# Minibinder variants against a DUF302 domain-containing protein

The target is a DUF302 domain-containing protein from a Campylobacterota bacterium.

Target sequence: MFKRFMVSILVISGTMLFAGNGIYKVSAKKDFSSALKSLTHTLDKQNLYIISKANISSTLKRMKNKLGADYNKQHFDSVTSIIFCNPFYANEVMNLDPDMMALCPLKIMLMEKNGKTTALFVLPTTHASKSSAKKVLKEIENKVKKALKSAGFK

Starting binder sequence: GLSLEDLEDLLDIAQAQWEDNKKFVKELFEYIDEQKKENRKKKKSIKHNKFYEAYLKIPFNEQKEYYEQRIKDLKEKVKEKQ

The two are predicted to dock like this:
Amino acid sequence: MFKRFMVSILVISGTMLFAGNGIYKVSAKKDFSSALKSLTHTLDKQNLYIISKANISSTLKRMKNKLGADYNKQHFDSVTSIIFCNPFYANEVMNLDPDMMALCPLKIMLMEKNGKTTALFVLPTTHASKSSAKKVLKEIENKVKKALKSAGFK
Amino acid sequence: GLSLEDLEDLLDIAQAQWEDNKKFVKELFEYIDEQKKENRKKKKSIKHNKFYEAYLKIPFNEQKEYYEQRIKDLKEKVKEKQ
Repeated sequence: MFKRFMVSILVISGTMLFAGNGIYKVSAKKDFSSALKSLTHTLDKQNLYIISKANISSTLKRMKNKLGADYNKQHFDSVTSIIFCNPFYANEVMNLDPDMMALCPLKIMLMEKNGKTTALFVLPTTHASKSSAKKVLKEIENKVKKALKSAGFK
Repeated sequence: GLSLEDLEDLLDIAQAQWEDNKKFVKELFEYIDEQKKENRKKKKSIKHNKFYEAYLKIPFNEQKEYYEQRIKDLKEKVKEKQ
């Protein structure tokens, strides 16, 4: 009777660890204004507070002459970063691992093209594998995903 | 050094960014007021809405200070180059 279960455990070649780029990407069939209005509400329901935005597409449009033929080659109608925070989460993350404050404040990039808005969110846990703040950052990450899904992003 | 045209472009960008940010934060305050009104109709607490309102004022005031100073500085640099 051969006990070869130990040999079976050692067959690990061919496993490709695709860590991915840590970017959560989802879309909704909504224009930017409608998507932002919905997301403001669903983030608020998760105790995540939008406090500002950075309108990238507006700035680039004002530089169109300097950018020339390279201006907005993908033809996005809106490219805007939405900045949000919760001061209690921020304080907890800072207390557990101050280096993770490099992830704060959190943001979602909203990119609209042809009546469809795409959200891009850098997953905080991508940078937290050995951090004592990992559990809190995962909780925040799950709340952001829930808010995006509730706002119609898939 | 930056040319007069470059400074005028930077001033235009800074003014547009500030006006866009003011408009957006006004919309956030309007959203909060709508939530307060809805919660009062439902006889629900508005404590959460009041917290968001108070919290939002802090980063808005910081942005206001930043943009007003930057626009002032750019206007002075444009004047010096004219």

All structures and binding outcomes here are computed predictions, not measurements.

## The first helix and its polar partners

The first variant puts serine in place of Glu5 and isoleucine in place of Val78, binder residues with no steady target contact. Against the starting design, predicted binding is a tie. Neither new residue engages the target, which probably explains this, although binder Asp20 gains a hydrogen bond to target Asn55. The start remains the running best.

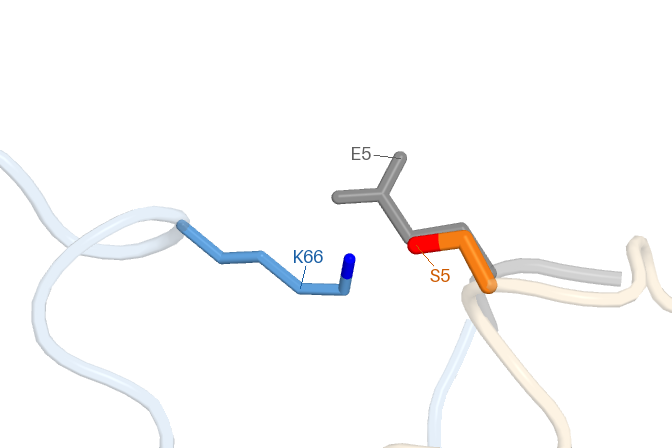
Serine (orange) in place of Glu5 (gray), with target Lys66 (blue). The close-ups each come from a single predicted structure, whose polar contacts are dashed; only those that persist from model to model count as bonds in the text.

Next come glycine in place of Asp9, which forms a salt bridge with target Lys66, and tyrosine in place of Gln17, which hydrogen-bonds to target Thr59. The pair is predicted to weaken binding greatly, and no reliable complex emerges. Glycine may destabilize the helix, or tyrosine may crowd the interface.

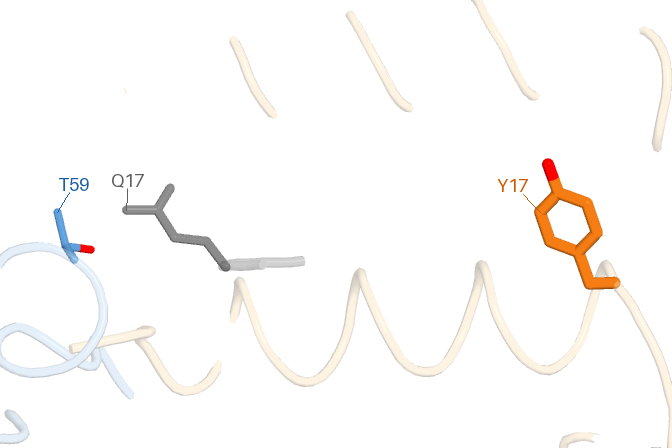
Tyrosine in place of Gln17, overlaid on the earlier pose, with target Thr59.

## Around target Tyr49 and Ile51

On the second helix, arginine goes in place of Tyr52 and valine in place of Leu56. Tyr52 rests against target Asp44 and Tyr49 and hydrogen-bonds to the target's Ile50 backbone; Leu56 touches target Ile51. Regarding this pair: much looser predicted binding. The binder's placement is uncertain, but losing the ring and shortening the leucine plausibly spoils the fit.

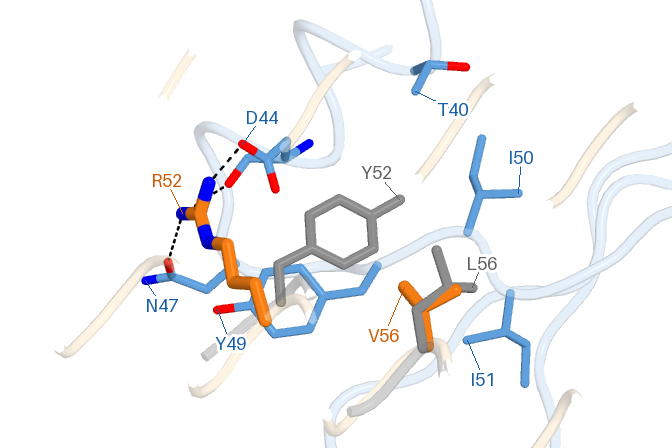
Arginine and valine in place of Tyr52 and Leu56, with target Thr40, Asp44, Asn47, Tyr49, Ile50 and Ile51.

This variant has glutamine in place of both Leu28 and His48, and phenylalanine in place of Tyr55. Leu28 contacts target Ile50 and Ile51, His48 hydrogen-bonds to target Asp44 and touches Tyr49, and Tyr55 covers target Tyr49, Ile51 and Pro87. With these in place, modelled binding is far weaker than for the running best. No dependable pose results. A polar amide against the isoleucines is one suspect.

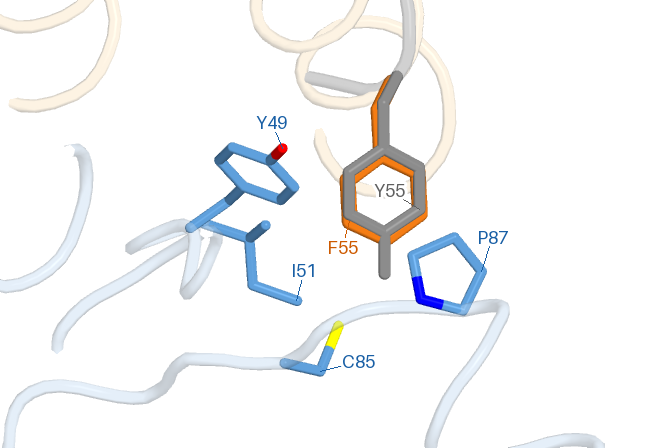
Phenylalanine in place of Tyr55, with target Tyr49, Ile51, Cys85 and Pro87.

Alanine goes in place of Tyr31, which lies against target Thr40 and hydrogen-bonds to target His41 and Asp44, and glutamine in place of Tyr52, the partner of target Asp44, Tyr49 and Ile50. Quick pass: this seems to hurt predicted binding badly. The binder cannot be placed reliably, perhaps because both rings around target Asp44 are gone.

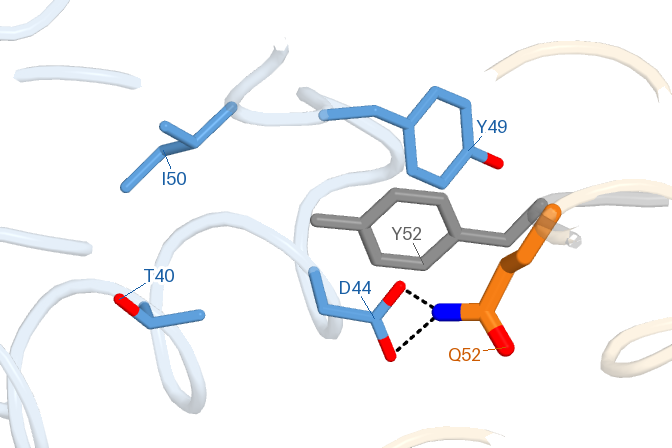
Glutamine in place of Tyr52, with target Thr40, Asp44, Tyr49 and Ile50.

Next are tyrosine in place of Asn21, which grazes target Lys53; phenylalanine in place of Leu28, on target Ile50 and Ile51; and tyrosine in place of His48, on target Asp44 and Tyr49. If these replacements are made, binding is expected to be much poorer. No clear pose emerges. Each replacement adds bulk, so crowding is plausible.

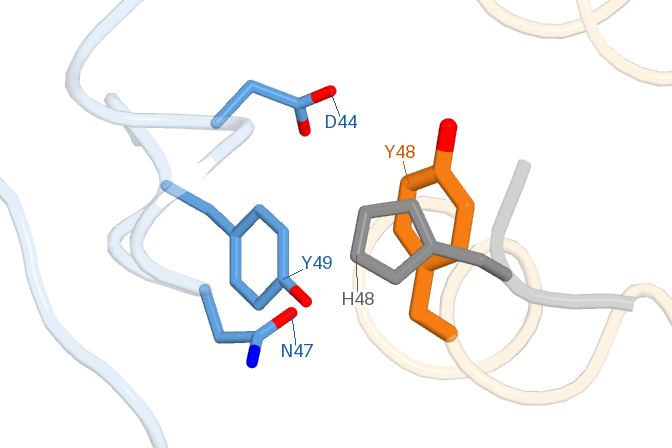
Tyrosine in place of His48, with target Asp44, Asn47 and Tyr49.

Phenylalanine goes in place of Tyr55, over target Tyr49, Ile51 and Pro87, and serine in place of Pro59, on target Ile51. This pair vs. the running best, in predicted binding: advantage to the variant, which becomes the running best. Both positions keep their partners, and Phe55 adds target Cys85. Binder Asn21 and Gln63 gain hydrogen bonds to the target backbone at Lys53 and Ile51, respectively. Dropping the hydroxyl may suit this largely nonpolar patch, and removing proline may relax the helix; their contributions cannot be separated.

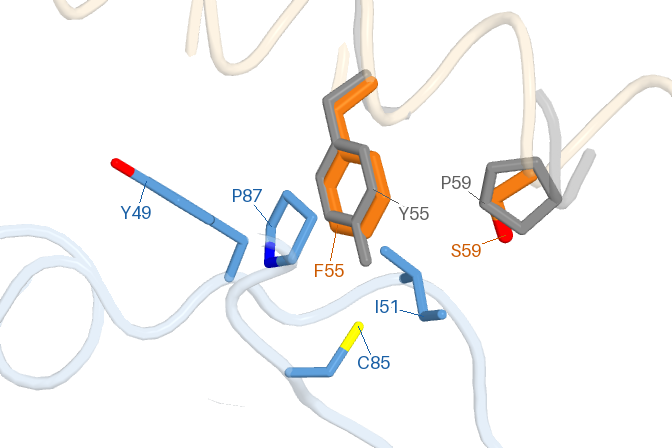
Phenylalanine and serine in place of Tyr55 and Pro59, with target Tyr49, Ile51, Cys85 and Pro87.

## The target strand and its neighboring helices

Leucine goes in place of Phe24, which spans target Leu36, Ile50, Ser52 and Lys53, and arginine in place of His48, now touching target Asp44, Asn47 and Tyr49. The pair is predicted to leave binding about unchanged and is not kept. Leu24 reaches only target Ser52 and Lys53, binder Leu28 loses target Ile51, and Arg48 forms a salt bridge and backbone hydrogen bond with target Asp44. The charge pairing may offset lost packing, or leucine may simply suffice.

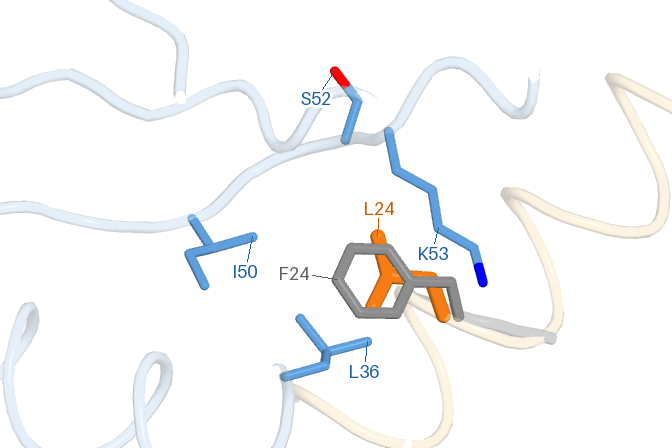
Leucine in place of Phe24, with target Leu36, Ile50, Ser52 and Lys53.

Next come asparagine in place of Lys43, glutamate in place of Ala54 and leucine in place of Gln63. Only Gln63 has a steady contact, a hydrogen bond to the target's Ile51 backbone. Regarding this set: tighter predicted binding, so all three carry forward in the running best. Leu63 merely brushes target Ser52, and the others remain unengaged. The contacts do not explain the gain.

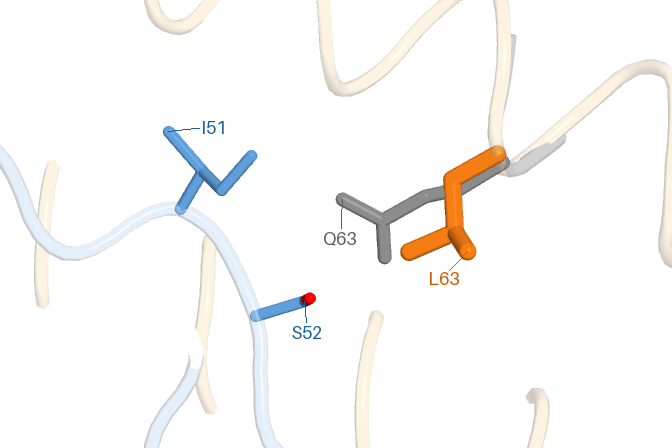
Leucine in place of Gln63, with target Ile51 and Ser52.

Glutamate goes in place of both Asp12, salt-bridged to target Arg62, and Tyr31, on target Thr40, His41 and Asp44. With these in place, computed binding is far weaker than for the running best. Neither glutamate holds a contact, and binder Leu28 loses target Ile51. Position 31 may suffer from both the missing ring and repulsion by target Asp44.

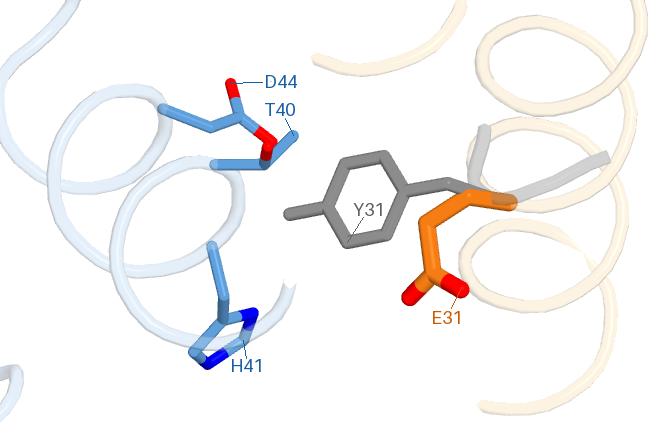
Glutamate in place of Tyr31, with target Thr40, His41 and Asp44.

This variant has tryptophan in place of Ile13, which touches target Thr59, Arg62 and Met63; tyrosine in place of Phe51, on target Tyr49, Pro87 and Phe88; and methionine in place of Ser59, on target Ile51. Quick pass: predicted binding seems to suffer greatly. Trp13 only skims target Thr59, Tyr51 loses target Pro87, and Met59 retains target Ile51. The larger side chains at 13 and 51 may fit poorly.

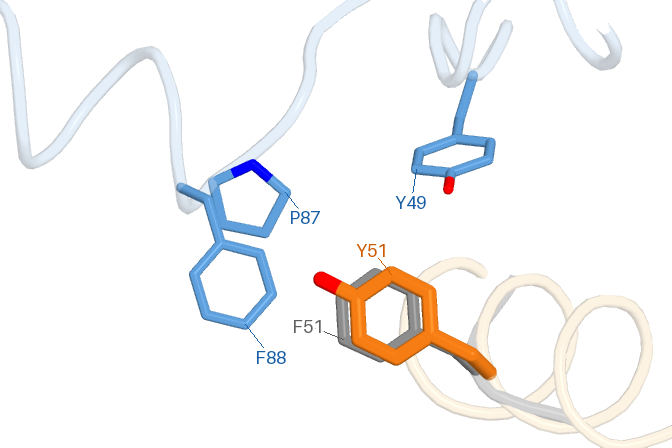
Tyrosine in place of Phe51, with target Tyr49, Pro87 and Phe88.

Glutamate goes in place of Ala16, against target Arg62, and aspartate in place of His48, on target Asp44 and Tyr49. If both are made, binding is expected to be poorer. Glu16 gains a salt bridge to target Arg62, and binder Gln17 adds hydrogen bonds to target Ser58 and the Asn55 backbone, but Asp48 only grazes target Asn47. Repulsion from target Asp44 may outweigh those gains.

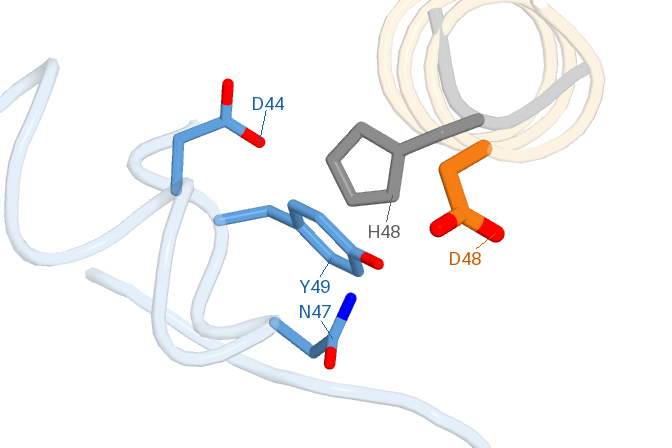
Aspartate in place of His48, with target Asp44, Asn47 and Tyr49.

Next are tyrosine in place of Leu56 and phenylalanine in place of Ser59, both on target Ile51. This pair vs. the running best, in predicted binding: a large advantage to the running best. Tyr56 adds target Ile50 and Phe59 adds target Cys85, but binder Asn21, Phe24 and Leu28 lose their respective contacts with the target's Lys53 backbone, Ser52 and Ile50. The new rings may push the first helix aside.

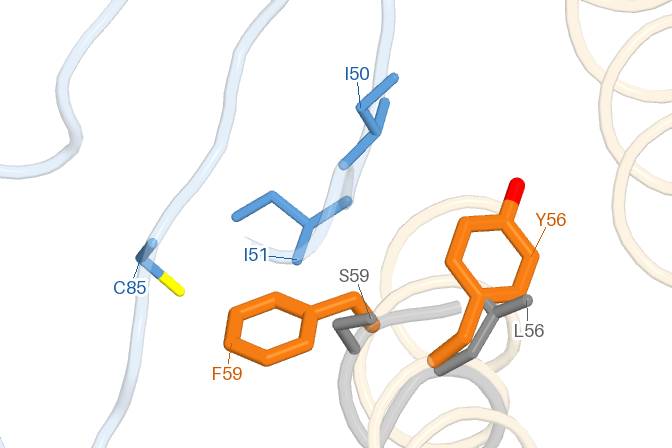
Tyrosine and phenylalanine in place of Leu56 and Ser59, with target Ile50, Ile51 and Cys85.

## Along the target helix bearing Asp44

This variant has glutamine in place of Phe24, on target Leu36, Ile50, Ser52 and Lys53; tyrosine in place of Gln35, which brushes target His41; and phenylalanine in place of Tyr52, on target Asp44, Tyr49 and Ile50. The set is predicted to weaken binding sharply, leaving no trustworthy pose. Possible causes include lost hydrophobic packing at 24 and the lost hydroxyl at 52.

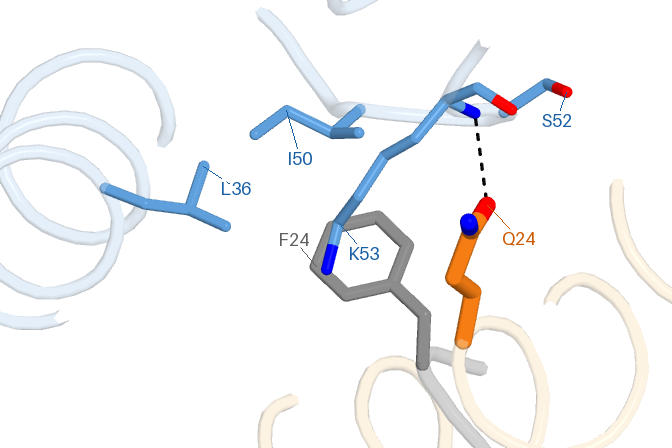
Glutamine in place of Phe24, with target Leu36, Ile50, Ser52 and Lys53.

Asparagine goes in place of Gly1, which has no steady contact, and arginine in place of His48, on target Asp44 and Tyr49. Regarding this pair: it is predicted to bind much like the running best, which stays. Asn1 remains unengaged, while Arg48 salt-bridges to target Asp44 and hydrogen-bonds to its backbone and to target Asn47. These bonds apparently substitute for histidine's contacts without improving on them.

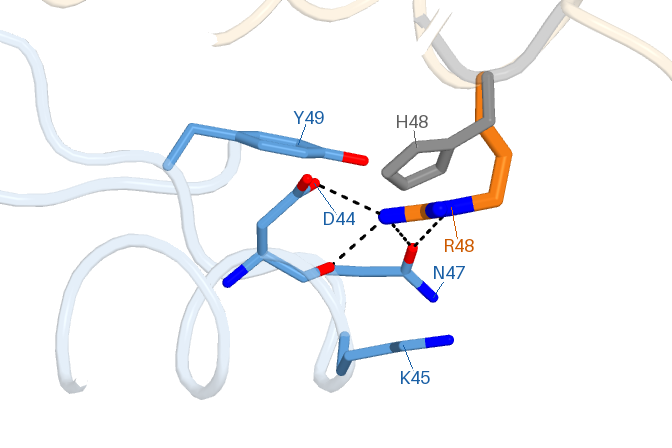
Arginine in place of His48, with target Asp44, Lys45, Asn47 and Tyr49.

Next come arginine in place of Tyr31 and aspartate in place of His48, both hydrogen-bond partners of target Asp44. With these in place, modelled binding is far weaker than for the running best. Arg31 touches only target Thr40, Asp48 holds no contact, and binder Leu28 loses target Ile51. Dismantling the network around target Asp44 is the likely cost.

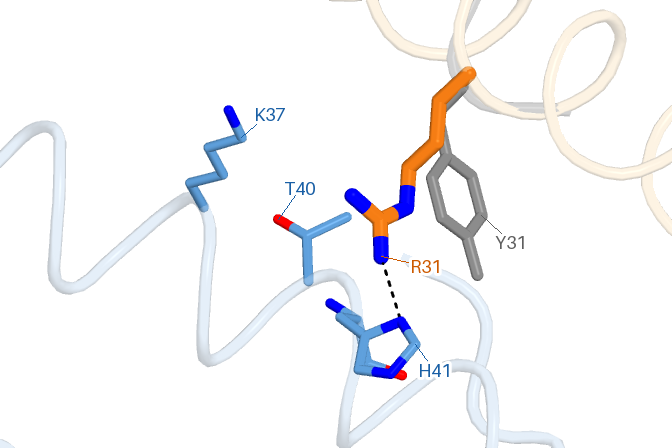
Arginine in place of Tyr31, with the old binder overlaid on the new pose beside target Lys37, Thr40 and His41.

## Across target Ile50 and Lys53

This variant has glutamate in place of Asp12, paired with target Arg62; lysine in place of Leu28, on target Ile50 and Ile51; and alanine in place of Phe55, on target Tyr49, Ile51, Cys85 and Pro87. Quick pass: this seems to hurt predicted binding severely. The pose is unresolved, plausibly because the nonpolar center gains a charge and loses a ring.

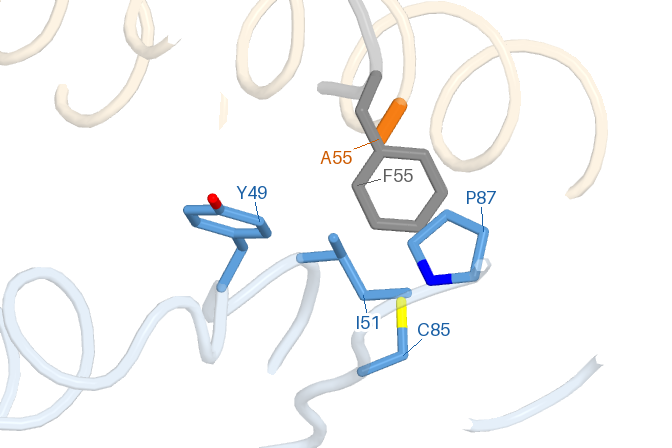
Alanine in place of Phe55, with target Tyr49, Ile51, Cys85 and Pro87.

Glutamate goes in place of Asp20, salt-bridged to target Lys53, and lysine in place of Phe24, on target Leu36, Ile50, Ser52 and Lys53. If both are made, binding is expected to be much poorer. Glu20 trades the salt bridge for hydrogen bonds to target Asn55 and Ser58, while Lys24 touches only target Lys53. Lost packing and adjacent positive charges probably contribute.

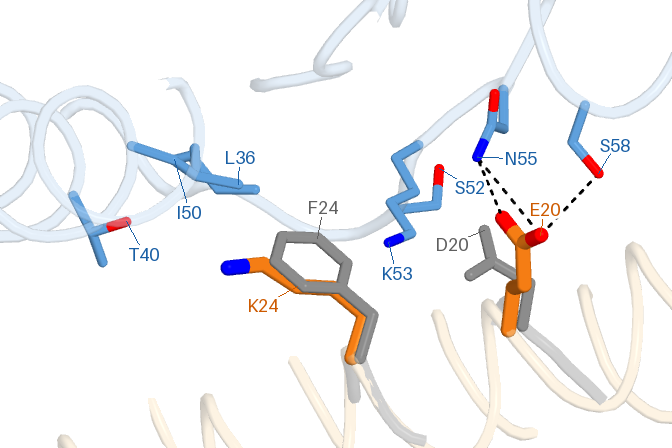
Lysine and glutamate in place of Phe24 and Asp20, with target Leu36, Thr40, Ile50, Ser52, Lys53, Asn55 and Ser58.

## The whole interface

The overall best design carries Asn43, Glu54, Phe55, Ser59 and Leu63. It has a confidently modelled interface and is predicted to bind far better than the start.

Final binder sequence: GLSLEDLEDLLDIAQAQWEDNKKFVKELFEYIDEQKKENRKKNKSIKHNKFYEEFLKISFNELKEYYEQRIKDLKEKVKEKQ

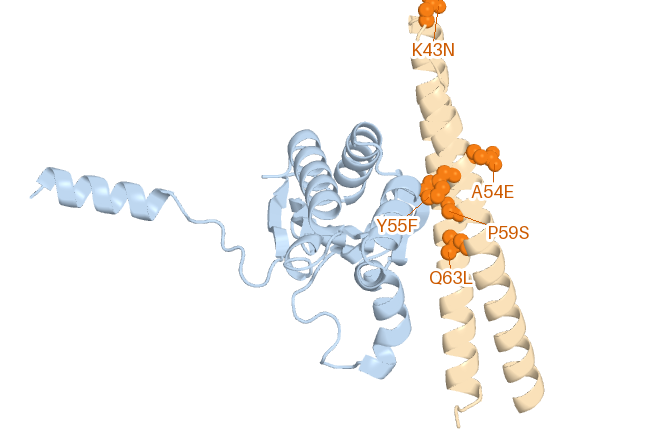
The final complex, with the target pale blue, the binder pale orange and the replaced side chains as orange spheres.

The predictions favor a hydrophobic binder face over the target's Tyr49–Lys53 strand and its Cys85, Pro87 and Phe88 patch. Binder Phe24, Leu28, Phe51, Phe55 and Leu56 supply it, with a small serine at 59. Leucine at 24 appears tolerable alongside Arg48.

Around target Asp44, they favor tyrosines at binder positions 31 and 52, which combine packing with hydrogen bonding, and histidine or arginine at 48. Along the first helix, binder Asp6 and Asp9 pair with target Lys66, Asp12 with target Arg62, and Asp20 with target Lys53. Binder Ile13 adds compact nonpolar packing, and Gln17 and Asn21 add hydrogen bonds.

The predictions disfavor polar or charged residues at 24 and 28, aspartate at 48, loss of tyrosine at 31 or 52, and large rings at 56 and 59 together. Every variant combines replacements, so these single-position preferences remain inferences.